Mutating an antibody Fv against a YozE SAM-like domain

The target, a YozE SAM-like domain-containing protein from Roseococcus: MLSFQEYVETCRFEDSPEADFVQRAQADGRVAGASSWEELREYLEGELNADAEEMEAAKSVWQAFEQAQVR

The starting Fv: VH: EVQLVESGGGLVQPGGSLRLSCAASGFTFSSSKMHWVRQAPGKGLEWVAYIFIRNGNTYYADSVKGRFTISADTSKNTAYLQMNSLRAEDTAVYYCARKDVDEDSSLNGIDYWGQGTLVTVSS VL: DIQMTQSPSSLSASVGDRVTITCRASQSVKNYLAWYQQKPGKAPKLLIYSASSLQSGVPSRFSGSRSGTDFTLTISSLQPEDFATYYCQQNYGPRVTFGQGTKVEIK

Predicted starting complex, target first:
Amino acid sequence: MLSFQEYVETCRFEDSPEADFVQRAQADGRVAGASSWEELREYLEGELNADAEEMEAAKSVWQAFEQAQVR
Amino acid sequence: EVQLVESGGGLVQPGGSLRLSCAASGFTFSSSKMHWVRQAPGKGLEWVAYIFIRNGNTYYADSVKGRFTISADTSKNTAYLQMNSLRAEDTAVYYCARKDVDEDSSLNGIDYWGQGTLVTVSS
Amino acid sequence: DIQMTQSPSSLSASVGDRVTITCRASQSVKNYLAWYQQKPGKAPKLLIYSASSLQSGVPSRFSGSRSGTDFTLTISSLQPEDFATYYCQQNYGPRVTFGQGTKVEIK
Repeated sequence: MLSFQEYVETCRFEDSPEADFVQRAQADGRVAGASSWEELREYLEGELNADAEEMEAAKSVWQAFEQAQVR
Repeated sequence: EVQLVESGGGLVQPGGSLRLSCAASGFTFSSSKMHWVRQAPGKGLEWVAYIFIRNGNTYYADSVKGRFTISADTSKNTAYLQMNSLRAEDTAVYYCARKDVDEDSSLNGIDYWGQGTLVTVSS
Repeated sequence: DIQMTQSPSSLSASVGDRVTITCRASQSVKNYLAWYQQKPGKAPKLLIYSASSLQSGVPSRFSGSRSGTDFTLTISSLQPEDFATYYCQQNYGPRVTFGQGTKVEIK
């Protein structure tokens, strides 16, 4: 099973809010180390006060990560 | 109305300890980030620490890490800064300040500040 | 740590002048930038959050802008009560940093 940390190290998003979010995830182990969307959302929204654009980008990247998982 | 009242400052010798308190009222304490920010005489603002009350996560400036501990008591609506191994360069006015995570008013700003408490570290 | 470099360190200006203060981040902080005003003996007061949003109760002569990692606070027509020290502050990472401050003095 792929971890979110492993996913963000290899995923590619071109010049976009998603790419910006992936850069934050690569630089902040609390972002990359999240084990659920709820944990990620609470950290981004609650502790980092991520704006609406970043929250939308994070959700999009998380959904892409979930689609990359074996079901 | 929002109120933040610092207390516990004073004169202490190098190597000594103090505990600062920040009594909070007028807002939902459990959904806030509480900060300590200090200002040495004639100098700029220096962030010291914060605590995200909801989950207890804490963060510290490198200059105080290992010596200072931020904490909170939700039953008393009070944040604390335990300062150990104090040095002359810790001399400053210490402000407590808040950011309300559940309110829409300030996504990335500290919107309320106390009036500060002076800590002097001197022989 | 993300370093915030303010310029100038101080400036002298007259009532009615347009004043511009710049803050540069050492890496992208997106719009997670705030500006504060501090008068002697007082706690800082939030002026601008999210790079350009005016805090409630702050006069419209204050404005903020961003170009990449460069941020600008502008006072369009300086008033007597605006002589103070101004700080920028990033809140992009979990660790907060302030610029060193810009003192605005009467000419």

The site centred on the target's Glu42 to Glu54, an acidic stretch of two helices joined by a loop from Leu48 to Asp51. Asp20, Gln23, Arg24 and Arg30 lay nearby. Antibody residues are labelled VH or VL and numbered sequentially along each chain; unlabelled residues are the target's. All structures and binding effects here were computed, not measured. Each mutant was built on and compared with the best design so far, initially the starting Fv.

The first mutant combined VH Y59N and VL Y32F. VH Tyr59 had hydrogen-bonded to Glu47, while VL Tyr32 lay against Ala50, Asp51 and Glu54, bonding to the Asp51 backbone and to Glu54. Predicted binding was weaker, and the mutant could not be placed reliably. Phenylalanine lacks the hydroxyl and asparagine has less reach, so either could have cost hydrogen bonds.

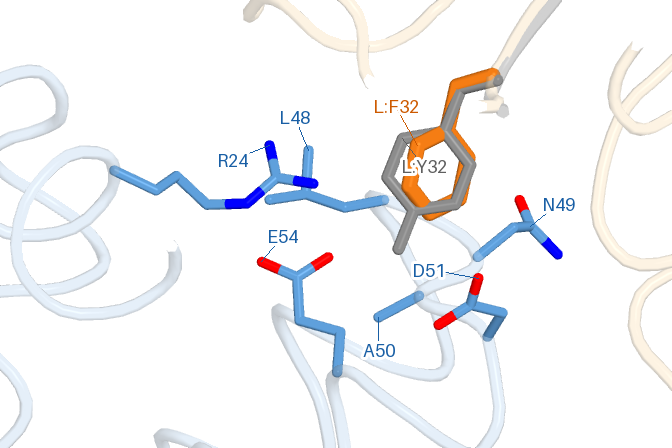
VL Y32F overlaid on the earlier pose near Ala50, Asp51 and Glu54, with the old side chain gray, the new one orange and the target blue. Here and below, any dashes link polar atoms that lie close in one sampled model; the description keeps to bonds found in a majority of the models.

VH R54K replaced an arginine that formed a salt bridge with Glu42. The predicted effect was neutral, so the arginine stayed. The lysine made no lasting contact, while VL Lys30 gained a salt bridge with Asp51. The Glu42 bridge may have mattered little, or the new one may have compensated.

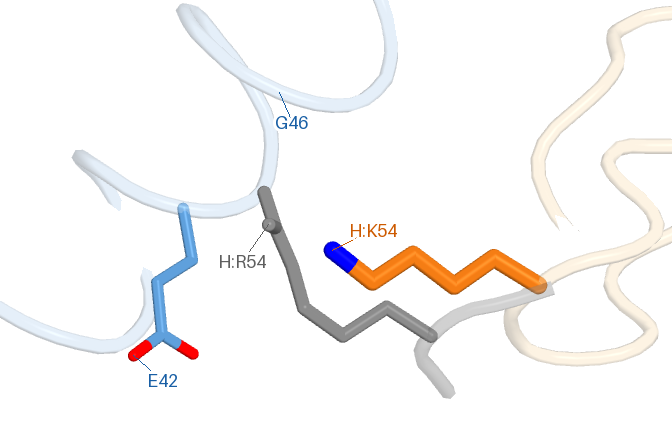
VH R54K beside Glu42 and Gly46.

VH K33A and VH K99G removed two lysines. VH Lys33 had rested on Glu47 and hydrogen-bonded to Asn49, which VH Lys99 also touched. The modelled interface deteriorated sharply, leaving no dependable pose. Losing two long, positive side chains probably suited this acidic surface poorly, though their shares could not be separated.

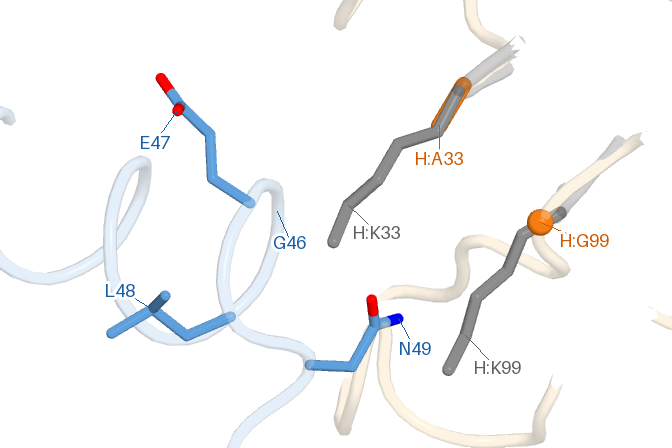
VH K33A and VH K99G overlaid on the earlier pose, with Gly46 to Asn49.

VL Y32N, on its own, changed the tyrosine covering Ala50, Asp51 and Glu54. It underperformed in silico, and its placement was uncertain. Asparagine can hydrogen-bond, but probably could not supply the ring's reach and broad contact.

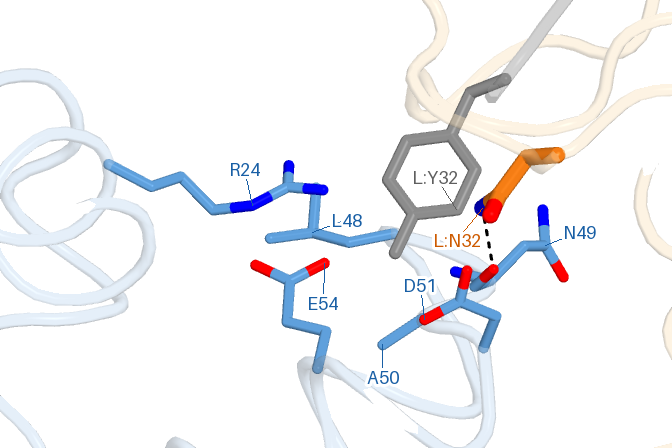
VL Y32N near Ala50, Asp51 and Glu54.

VH F52N and VH R54P altered the phenylalanine lying over Gly46 and Glu47 and the arginine paired with Glu42. The predicted effect was negative, with no trustworthy pose. Glycine leaves the helix surface open for a flat ring, a fit asparagine may have lost. Proline could also have distorted the antibody loop.

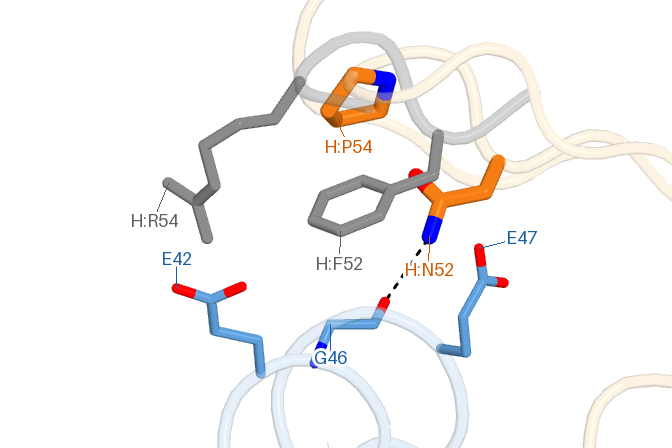
VH F52N and VH R54P with Glu42, Gly46 and Glu47.

VL Y32K and VL Y92R replaced the tyrosine at Ala50, Asp51 and Glu54 and another that leaned on Arg24 and bonded to it through its own backbone. Predicted binding weakened, and the contacts were unresolved. Charge may have been a poor substitute for ring packing, even near acidic residues.

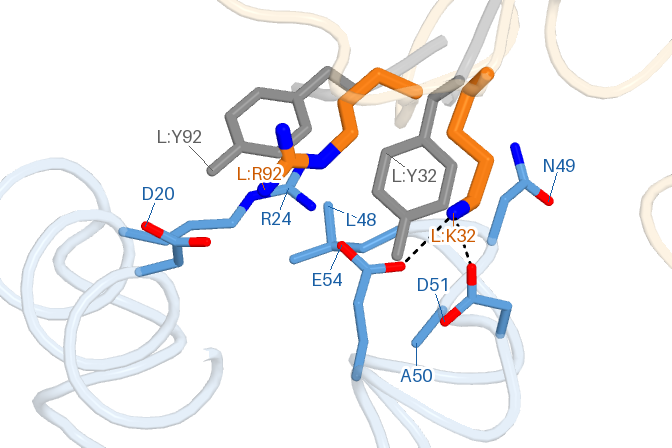
VL Y32K and VL Y92R near Arg24, Asp51 and Glu54.

VH F52V and VL Y32G took away the rings over Gly46 and Glu47 and over Ala50, Asp51 and Glu54. This mutant underperformed badly in silico and had no reliable placement. Much contact surface was presumably lost at two separate patches.

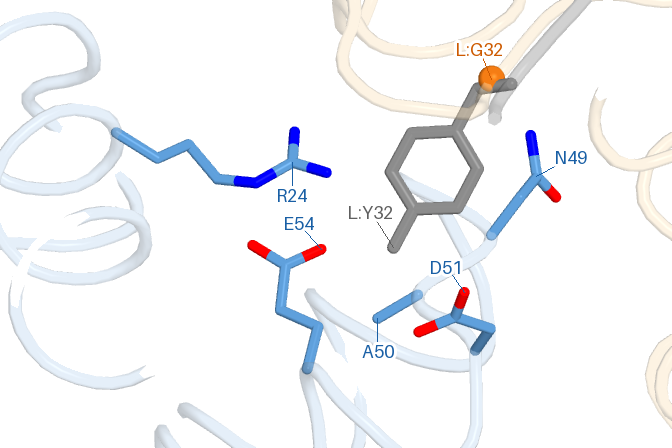
VL Y32G near Ala50, Asp51 and Glu54.

VL Y32R and VL Y92L again changed the tyrosines facing the Asp51 region and Arg24. The modelled interface deteriorated, with no convincing pose. A long cation and an aliphatic side chain apparently could not jointly stand in for the two rings.

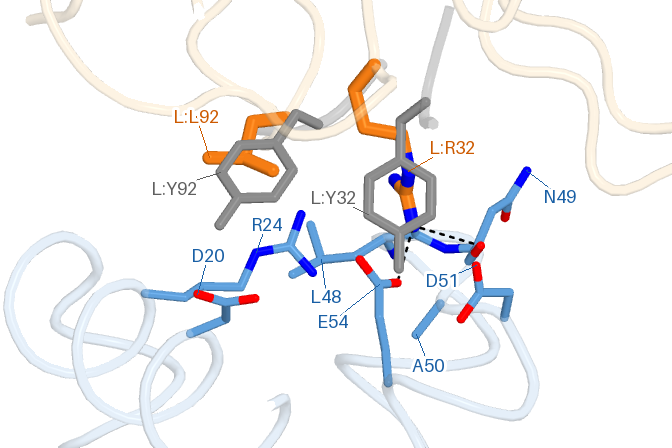
VL Y32R and VL Y92L near Arg24, Asp51 and Glu54.

VH F52H came with VH L107M. The phenylalanine had covered Gly46 and Glu47, and the leucine's backbone had hydrogen-bonded to Asn49. Predicted binding was much weaker, and the pose was uncertain. Histidine's smaller, more polar ring may have packed less well, but methionine could also have contributed.

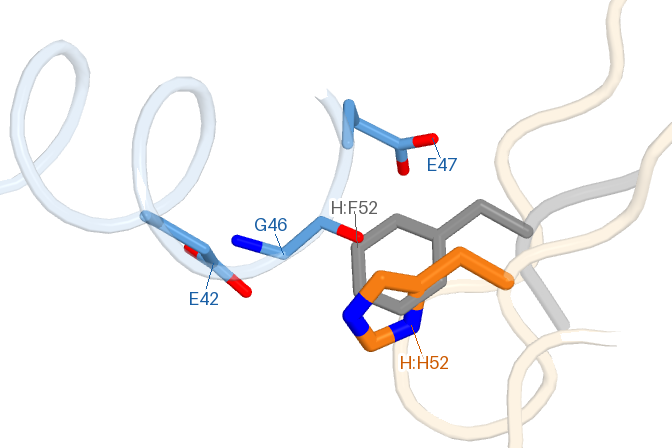
VH F52H with Glu42, Gly46 and Glu47.

VH N57K and VL Y92D replaced an asparagine that touched and hydrogen-bonded to Glu47, and the tyrosine on Arg24. The predicted effect was strongly negative, and no reliable pose emerged. Both new charges were opposite to those of the old partners, so fit may have mattered more than charge pairing.

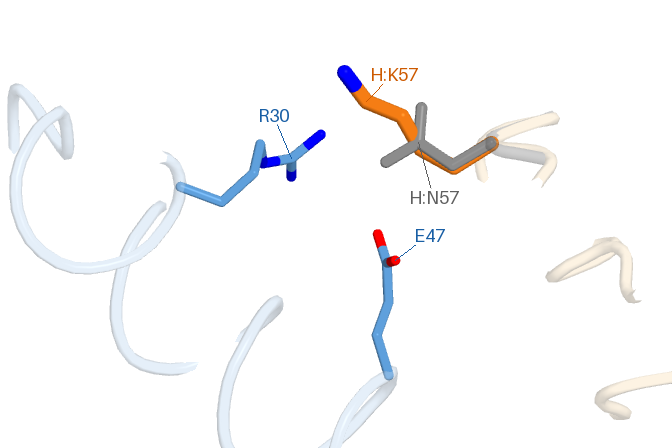
VH N57K overlaid on the earlier pose, with Arg30 and Glu47.

VH N55Y alone changed another asparagine hydrogen-bonded to Glu47. The modelled interface deteriorated greatly, and the Fv could not be positioned with confidence. The bulky ring probably disrupted the close group of hydrogen-bond donors around that glutamate.

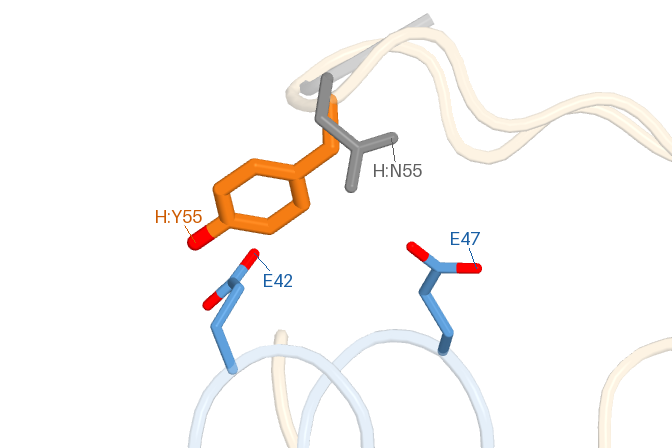
VH N55Y overlaid on the earlier pose, with Glu42 and Glu47.

VH Y50K and VH L107Y changed a tyrosine that only grazed Glu47 and the leucine whose backbone bonded to Asn49. The pair outperformed the starting Fv in silico and became the best design so far. VH Lys50 still only grazed Glu47, and VH Tyr107 merely brushed Asn49, so the contacts did not explain the gain. Added positive charge near the acidic surface may have helped.

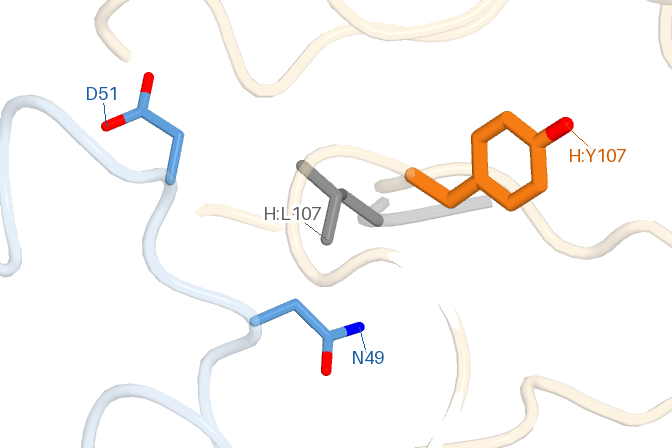
VH L107Y near Asn49 and Asp51.

VH Y107F and VL N91Y then altered the new tyrosine at the edge of Asn49 and an asparagine in faint contact with Leu48 and Asn49. Predicted binding was stronger, and both mutations were carried forward. VH Phe107 had no steady contact, but the backbone of VL Tyr91 bonded to Asn49, and VH Lys50 now bonded to the Glu47 backbone. VH Lys33 shifted from Glu47 to Gly46. A better seating of the target's loop may have outweighed lost packing of VL Tyr32 on Glu54 and the approach of VH Arg54 to the like-charged Arg41.

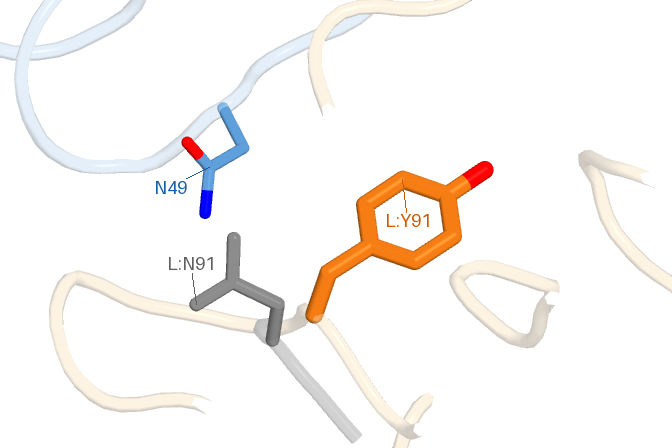
VL N91Y beside Asn49.

VL Y92P replaced the tyrosine resting on Arg24. It underperformed by a wide margin in silico, without a dependable pose. Like the earlier substitutions here, it removed the aromatic ring, and proline may also have strained the backbone next to VL Tyr91.

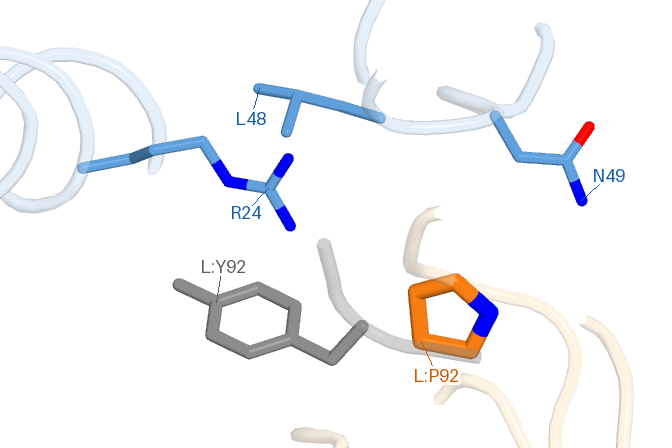
VL Y92P with Arg24, Leu48 and Asn49.

VH N57S and VL Y91H changed the asparagine that touched and bonded to Glu47 and the tyrosine whose backbone bonded to Asn49. Predicted binding fell steeply. Serine kept the hydrogen bond but lost the packing, and histidine only skimmed Leu48 and Asn49. VH Tyr59 also lost packing on Glu47, and VH Ser105 its backbone bond to Ala52. New contacts from VH Lys33 and VH Lys99 apparently could not offset the looser fit.

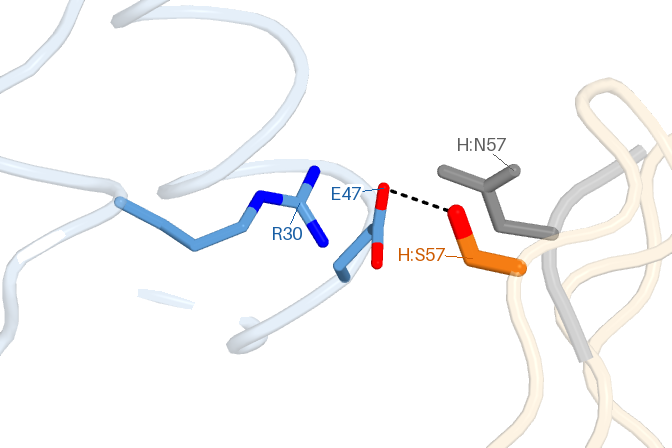
VH N57S with Arg30 and Glu47.

VL P94I replaced a proline that sat against Leu48. The modelled interface improved, and the mutation was kept. Isoleucine reached Tyr43 and Glu47 as well as Leu48, probably filling this partly hydrophobic patch more fully. VL Tyr91 gained packing on Asn49, VH Lys33 a bond to the Leu48 backbone, and VL Lys30 a salt bridge with Asp20. The Glu47 packing of VH Tyr59 and the Ala52 bond of VH Ser105 were lost here too, so those losses alone were unlikely to explain the previous mutant's decline.

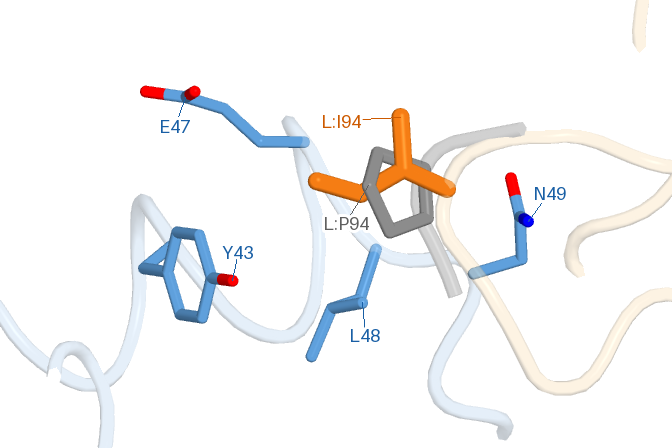
VL P94I with Tyr43, Glu47, Leu48 and Asn49.

The best design overall carried VH Y50K, VH L107F, VL N91Y and VL P94I. Its predicted binding was far stronger than that of the starting Fv, with moderate confidence in the modelled interface.

Its sequence: VH: EVQLVESGGGLVQPGGSLRLSCAASGFTFSSSKMHWVRQAPGKGLEWVAKIFIRNGNTYYADSVKGRFTISADTSKNTAYLQMNSLRAEDTAVYYCARKDVDEDSSFNGIDYWGQGTLVTVSS VL: DIQMTQSPSSLSASVGDRVTITCRASQSVKNYLAWYQQKPGKAPKLLIYSASSLQSGVPSRFSGSRSGTDFTLTISSLQPEDFATYYCQQYYGIRVTFGQGTKVEIK

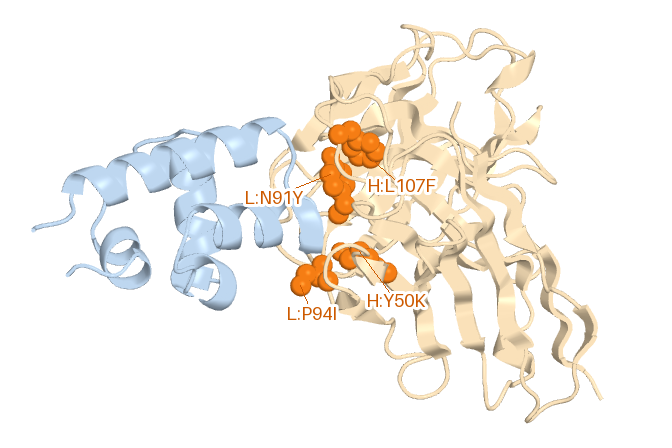
The final complex, with the target pale blue, the Fv pale orange and side chains that differ from the start as orange spheres.

The predictions favored a close fit around the target's Glu47, Leu48 and Asn49. Glu47 took hydrogen bonds from VH Asn55, VH Asn57 and VH Tyr59, while VH Lys33 and VH Lys50 reached nearby backbone atoms. Asn49 was held by VH Lys33, VH Asn108 and the backbones of VL Tyr91 and VL Gly93. Around this polar centre, the favored side chains were a branched hydrophobic one at VL 94 for Tyr43 and Leu48, phenylalanine at VH 52 over Gly46, and tyrosines at VL 32 by Asp51 and VL 92 on Arg24. Single mutations supported the choices at VH 55 and VL 32, 92 and 94; evidence from paired mutations was less specific.

The predictions argued against shrinking those rings or trading them for charges, adding bulk at VH 55, placing proline at VL 92, or removing VH Lys33 and VH Lys99 together. On this acidic target, they seemed to favor positive charge only where packing and hydrogen bonding were preserved.